# Side-chain changes in a minibinder against a Planctomycetia clan AA aspartic protease

The starting design, an 86-residue minibinder, lay with its second and third helices against a patch of strand, loop and helix on a clan AA aspartic protease from Planctomycetia. All structures were models, and effects on binding were predicted by scoring their interfaces rather than measured.

Target sequence (possibly a single domain): MIRGIVTSSEGIVQLSVFGKRGQQETVEAIVDTGYDGYLTLPPTMIRELELRWISFGDATLADGSEIEFDVHEGEVLWDRRRVLISIDSSDSTPLVGMQLLEGFELTMQVRQNGPVLIKRMKPPSKKPRRRR

Starting binder: RFRLEDEEERRAYLPAFEAIADNGTNEELRELLRALREVDAEPLDDGANRFASAAALGDPPSPEDREAFIVVMRERIAEVRRELAQ

Here is the predicted structure of the unmutated complex.
Amino acid sequence: MIRGIVTSSEGIVQLSVFGKRGQQETVEAIVDTGYDGYLTLPPTMIRELELRWISFGDATLADGSEIEFDVHEGEVLWDRRRVLISIDSSDSTPLVGMQLLEGFELTMQVRQNGPVLIKRMKPPSKKPRRRR
Amino acid sequence: RFRLEDEEERRAYLPAFEAIADNGTNEELRELLRALREVDAEPLDDGANRFASAAALGDPPSPEDREAFIVVMRERIAEVRRELAQ
């Protein structure tokens, strides 16, 4: 389970990000259900962690304009597991998106100091059918 | 922002691609990568990847990484040329 806190109307969590040579940084990120990727990081942290470049990415903003950004690759510690993810380069505050939330239940009590809880969901049960 | 997804557009721009591979700035080489992003699905080799990463960050790439990147770009340009000749 991942725990965070609501402050200034934002759900904040922390996660570790690992660099190409085992460097480690702790990141505070906003949980953003409107972001469809995994994680955004600023170019300065991408440089420090020496994250491998993998592609160009594109997004359409709310005003209909399009932006381009660079996509890198890195490992994060997410719910006690190391997960290799794509990381979108952005100068803004780091965001945790829907791809990292996949398979998890997100709960927030939206008030100052309200808890943020991100719990792994159970797989669907596959009980054998009774044949008799 | 420059992006080529159409073979007909690639035919029109082929001479410019070759000029950039021969004498382009780092920024022009990054634009070349963007134009050729759909030509070859393989990931960039280590040196070429270091060039792409340095360019993305606004850092100066090493001469060795720049050369490795140009080799990859010339291979993609050759593939475009071969496809257009068929």

Binder L33, L44 and A52 gathered around target W53, while the second helix covered neighbouring F56. On one flank, binder arginines paired with target D58, E68 and D70. On the other, binder L57 and D59 met the target helix bearing R47. Each step changed binder residues in the incumbent, the best design up to that point.

## L44F/N49L/L57I

Binder L44 and N49 formed hydrogen bonds involving the backbone at target R52 and W53, and L57 rested against target P43, I46 and R47. The variant scored far below the starting design. Those hydrogen bonds disappeared, and I57 touched only R47. Binder S53 gained a bond to the target backbone, apparently too little to compensate.

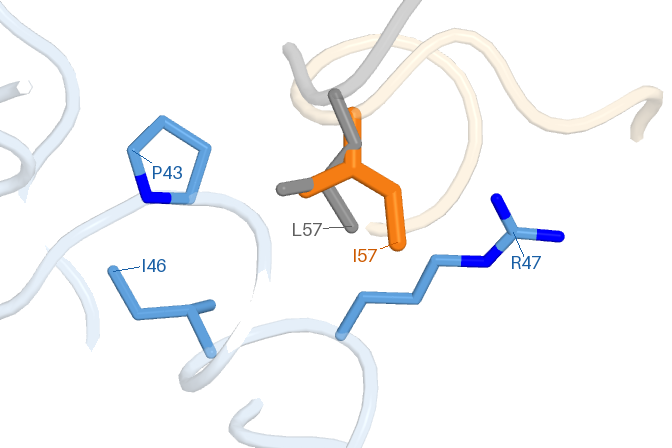
L57I beside target P43, I46 and R47, with the old side chain gray, the new one orange and target residues blue. These views use one predicted model apiece and draw its polar contacts as dashes; the discussion ignores those that don't recur across predictions.

## R30H/L33I/L57E

Binder R30 paired with target D70, L33 lay on target W53 and F56, and L57 met the target helix. Their replacement was predicted to weaken binding greatly. No reliable pose emerged, though placing a carboxylate against the nonpolar P43 and I46 was one plausible cost.

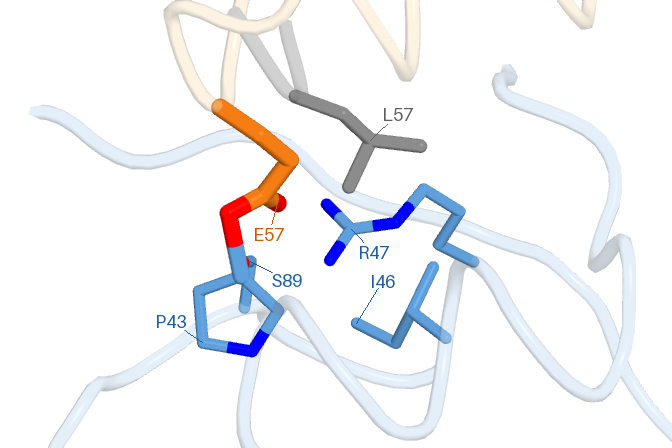
L57E with target P43, I46, R47 and S89.

## R1H/R37M/A52Y

Binder R1 formed salt bridges with target D58 and E68, R37 paired with D58, and A52 touched target W53. A much weaker binder was expected. H1 and M37 only grazed the target. Y52 reached F56 and hydrogen-bonded to D70, but binder R30, A56 and L57 lost packing, suggesting that the ring crowded the interface.

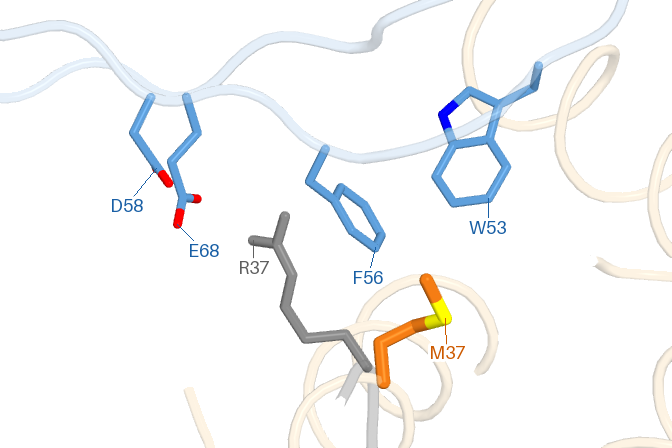
R37M with target W53, F56, D58 and E68.

## R1Q/R30E

Both binder arginines faced target acids, R1 at D58 and E68, and R30 at D70. This pair of changes scored below the incumbent. Q1 made no lasting contact and E30 put negative charge near D70, so poorer charge matching was the likely cause.

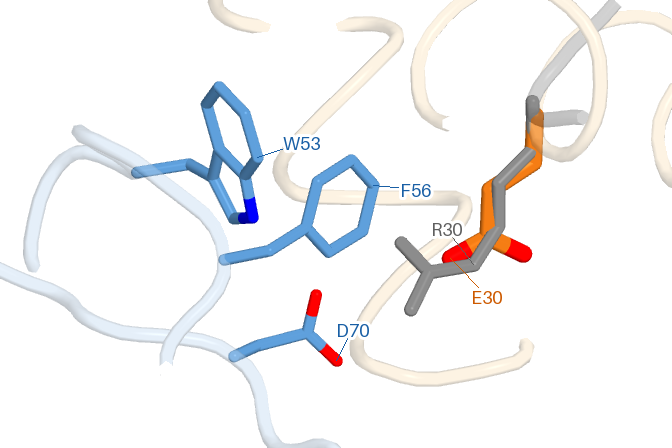
R30E with target W53, F56 and D70.

## R34K/R37E/L57F

Binder R34 lay on target F56 and paired with E68, R37 paired with target D58, and L57 touched the target helix. Predicted binding weakened sharply. The variant could not be placed with confidence; repulsion between E37 and target D58 may have contributed.

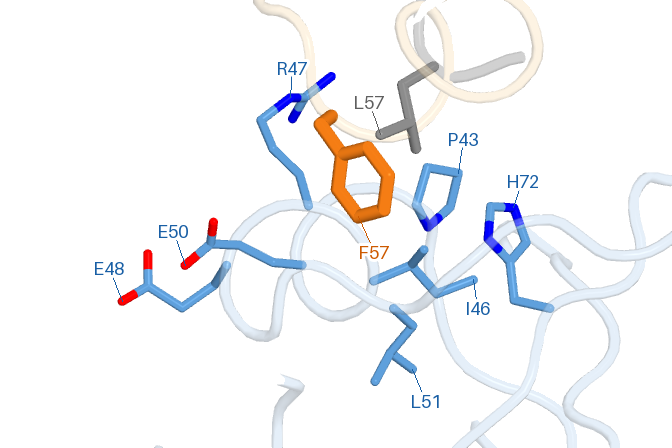
L57F overlaid on the incumbent's pose, near target P43, I46, R47 and L51.

## R3S/A52E

Binder R3 formed a salt bridge with target D58, and A52 sat against target W53. The result was expected to be a weaker binder. S3 lost contact, while E52 still touched W53. The missing charge pair or the acid beside an aromatic ring could each have been responsible.

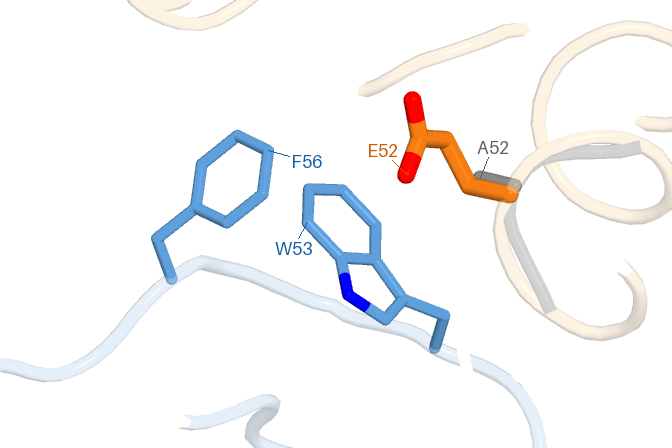
A52E beside target W53 and F56.

## D45P/S53V

Binder D45, in a loop, had no persistent target contact, and S53 only brushed target L51, W53 and H72. The variant scored above the starting design and became the incumbent. V53 settled against target R52, W53 and H72, although binder L57 slipped off I46. Valine probably filled this space better, but P45, which made no steady contact, may also have helped by stiffening the loop.

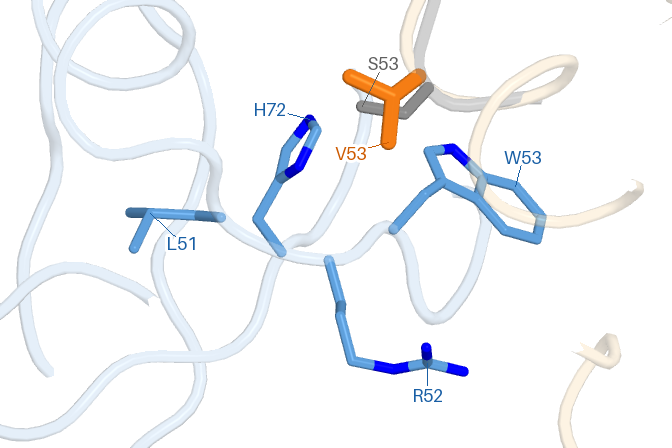
S53V among target L51, R52, W53 and H72.

## L33Y/R34I/A52E

Binder L33, R34 and A52 together covered target W53 and F56, with R34 also pairing with E68. These changes were predicted to weaken binding severely. No dependable pose resulted, perhaps because they added polar bulk over the rings while removing the charge facing E68.

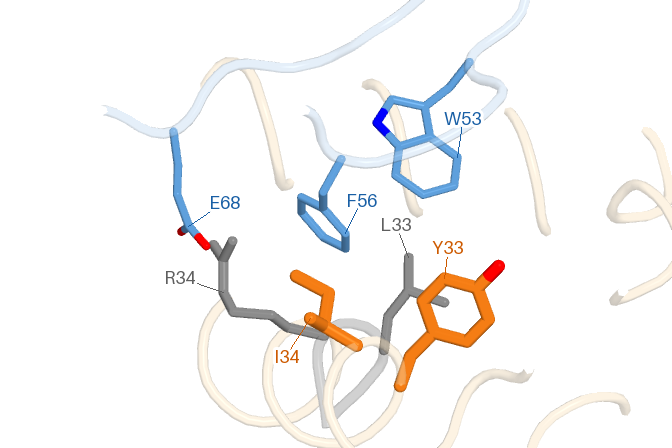
R34I and L33Y overlaid on the incumbent's pose, near target W53, F56 and E68.

## N49L/A52V/D59R

Binder N49 hydrogen-bonded to the backbone of target W53, A52 touched the same residue, and D59 paired with target R47. The design scored far below the incumbent, and its placement was uncertain. Leucine cannot make the asparagine's hydrogen bond, and R59 would presumably repel R47.

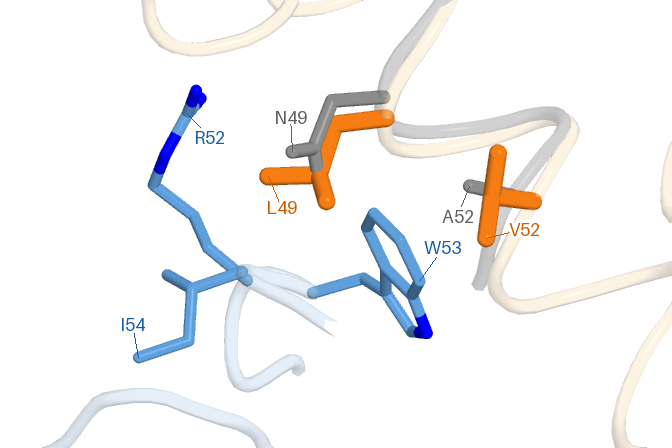
N49L and A52V overlaid on the incumbent's pose, near target R52, W53 and I54.

## R34Q/N49F/A52E

Binder R34 engaged target F56 and E68, while N49 and A52 met target W53. The variant was expected to bind far more weakly. It had no trustworthy pose, plausibly because it gave up the groups making both a salt bridge and a hydrogen bond.

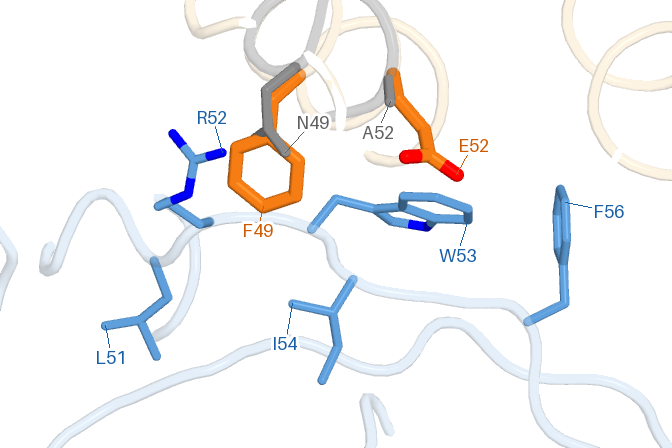
N49F and A52E overlaid on the incumbent's pose, near target R52, W53 and F56.

## D46E/A56L/D59E

Binder D46 and D59 paired with target R52 and R47 respectively, and A56 lay against target D70. Although both charges were preserved, a large weakening of binding was predicted. The pose was unresolved, but all three side chains had grown, suggesting a problem of fit.

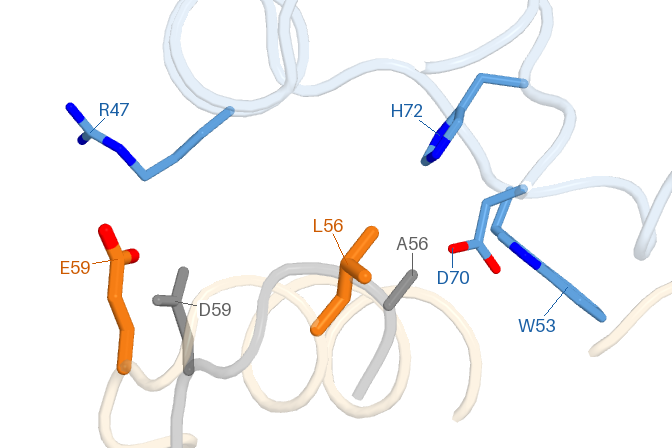
A56L and D59E with target R47, W53, D70 and H72.

## L33F/L44F/A56G

Binder L33 and L44 both touched target W53, L33 also reached F56, and A56 met target D70. This combination scored far below the incumbent. The phenylalanines kept the leucines' contacts, but G56 scarcely reached D70 and binder V53 left target R52. Glycine may also have loosened the helix; the contacts alone did not explain so large a drop.

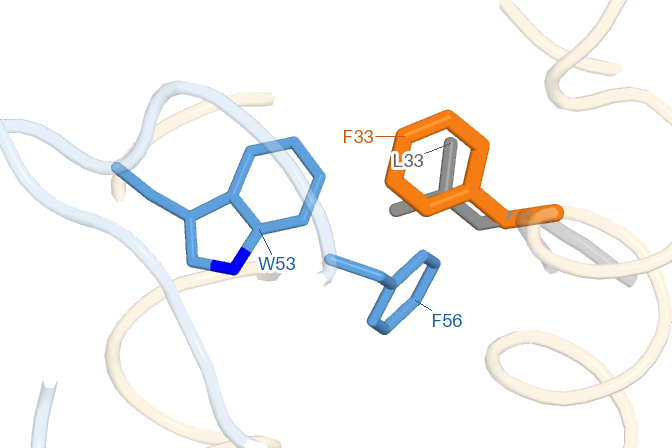
L33F against target W53 and F56.

## R34S/D46N

Binder R34 and D46 formed salt bridges with target E68 and R52 respectively. With both neutralized, the design was expected to be a much weaker binder. No convincing pose was found, consistent with at least one of these residues helping to hold the binder in place.

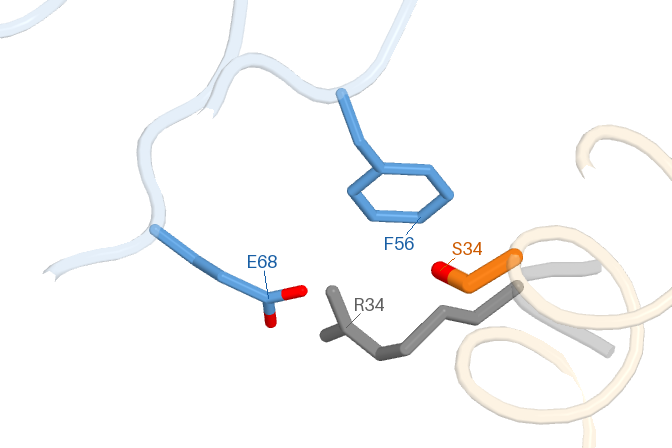
R34S overlaid on the incumbent's pose, near target F56 and E68.

## D46S/A52E

Binder D46 paired with target R52, and A52 lay against target W53. The changes were predicted to weaken binding markedly, and the pose was again uncertain. Every design containing E52 had fallen behind, but always alongside another change, so its share remained unknown.

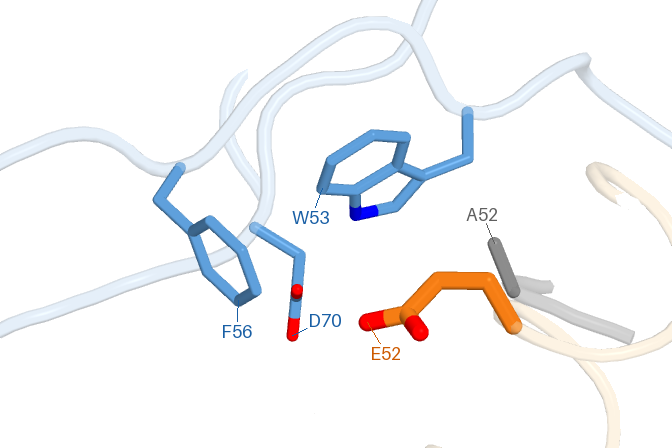
A52E overlaid on the incumbent's pose, near target W53, F56 and D70.

## R34V/P43Q/A52I

Binder R34 contacted target F56 and E68, A52 touched target W53, and binder P43 had no stable contact. The variant scored far below the incumbent. V34 and I52 kept their aromatic partners, and binder R3 took over the pairing with E68. However, binder L44 and D46 lost their polar links to target R52, suggesting a shifted interface.

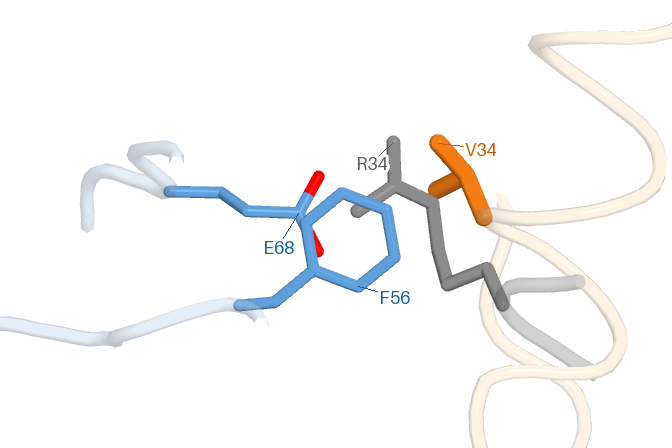
R34V beside target F56 and E68.

## P43A/A56V/L57R

Binder P43 lacked a steady partner, A56 met target D70, and L57 lay on target P43 and R47. Binding was predicted to weaken substantially. No pose was well supported, though an arginine facing target R47 was a likely liability.

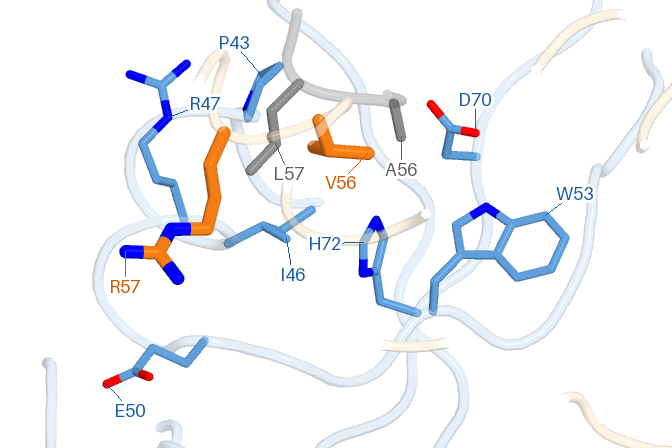
L57R and A56V near target P43, I46, R47 and D70.

## D6T/D40N/A55L

None of binder D6, D40 and A55 touched the target consistently. The variant was expected to be a stronger binder and replaced the incumbent. The new side chains made no steady contact either, but binder R37 left target D58 to lie against W53 and S55 and hydrogen-bond to the backbone of I54. The benefit was presumably indirect and could not be assigned to any single change.

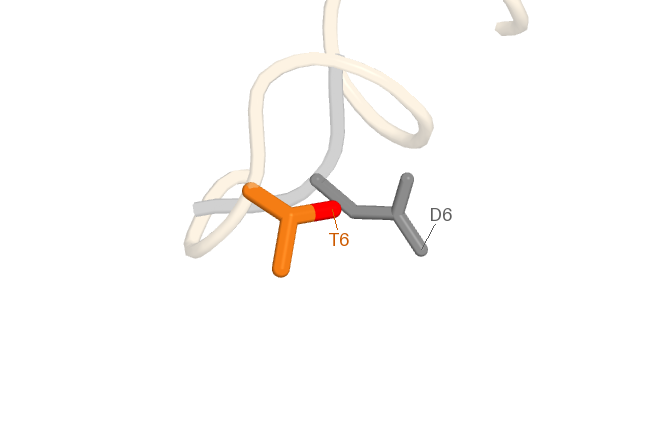
D6T, with no target residue close enough to be drawn.

## L44I/N49Q

Binder L44 made a backbone hydrogen bond with target R52, and N49 bonded to the backbone of target W53. The design scored below the incumbent. Q49 kept the asparagine's contacts, but I44 lost the bond to R52 and binder V53 left target H72. Even conservative changes appeared to disturb the local fit.

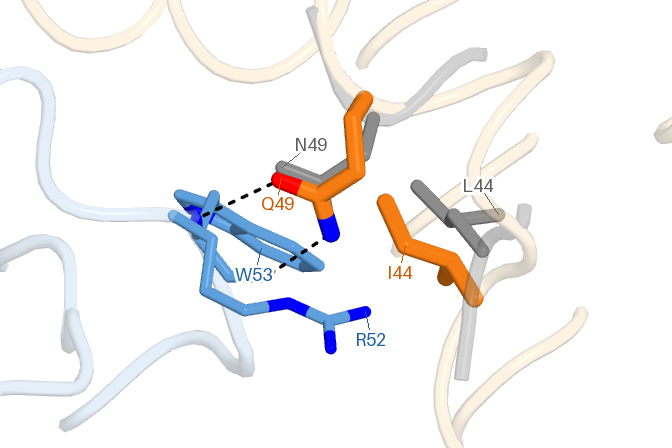
N49Q and L44I beside target R52 and W53.

## L44F/A56E/D59L

Binder L44 contacted target R52 and W53, A56 touched target D70, and D59 paired with target R47. A far weaker binder was expected. The model gave no secure pose, possibly because E56 faced another acid while L59 could not pair with R47.

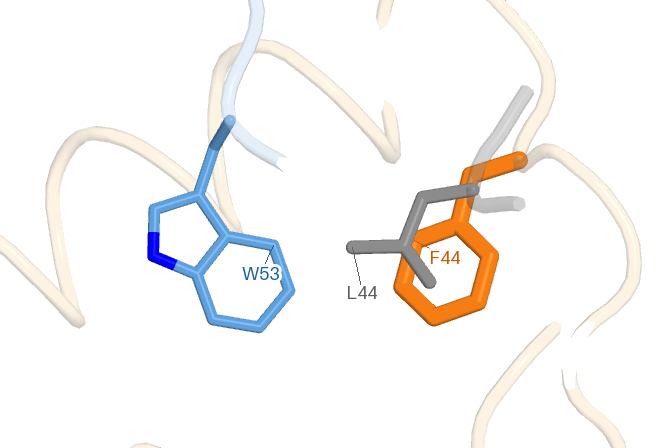
L44F overlaid on the incumbent's pose, beside target W53.

## The final design

The best design combined D45P/S53V with D6T/D40N/A55L. It scored above the starting design and had a confidently modelled interface.

Final binder: RFRLETEEERRAYLPAFEAIADNGTNEELRELLRALREVNAEPLPDGANRFAVALALGDPPSPEDREAFIVVMRERIAEVRRELAQ

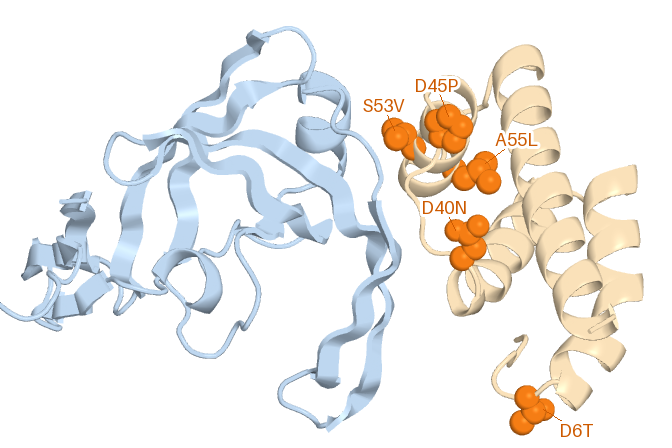
The final complex, with the target pale blue, the binder pale orange and side chains that differ from the start shown as orange spheres.

## What the predictions favored

The predictions favored close aliphatic packing around target W53 and F56, supplied by binder L33, L44, A52 and V53, with leucine at binder position 57 against target P43, I46 and R47. Alanine remained preferred at binder positions 52 and 56. Hydrogen bonds from binder L44, N49 and R37 secured the target segment from R52 to I54.

Around this core, the models favored complementary charges: binder R30 and R34 lying over target F56 and pairing with D70 and E68, and binder D59 opposite target R47. Designs that removed binder D46, at times the partner of target R52, also scored poorly.

The features to avoid were like charges facing target D70 or R47, aromatic replacements for the interface leucines, added bulk at the two alanines, and nonpolar replacements for binder N49. Because every step combined changes, these preferences remain inferences about individual positions. Both predicted gains left the established contact residues intact and altered positions that had barely engaged the target, if at all.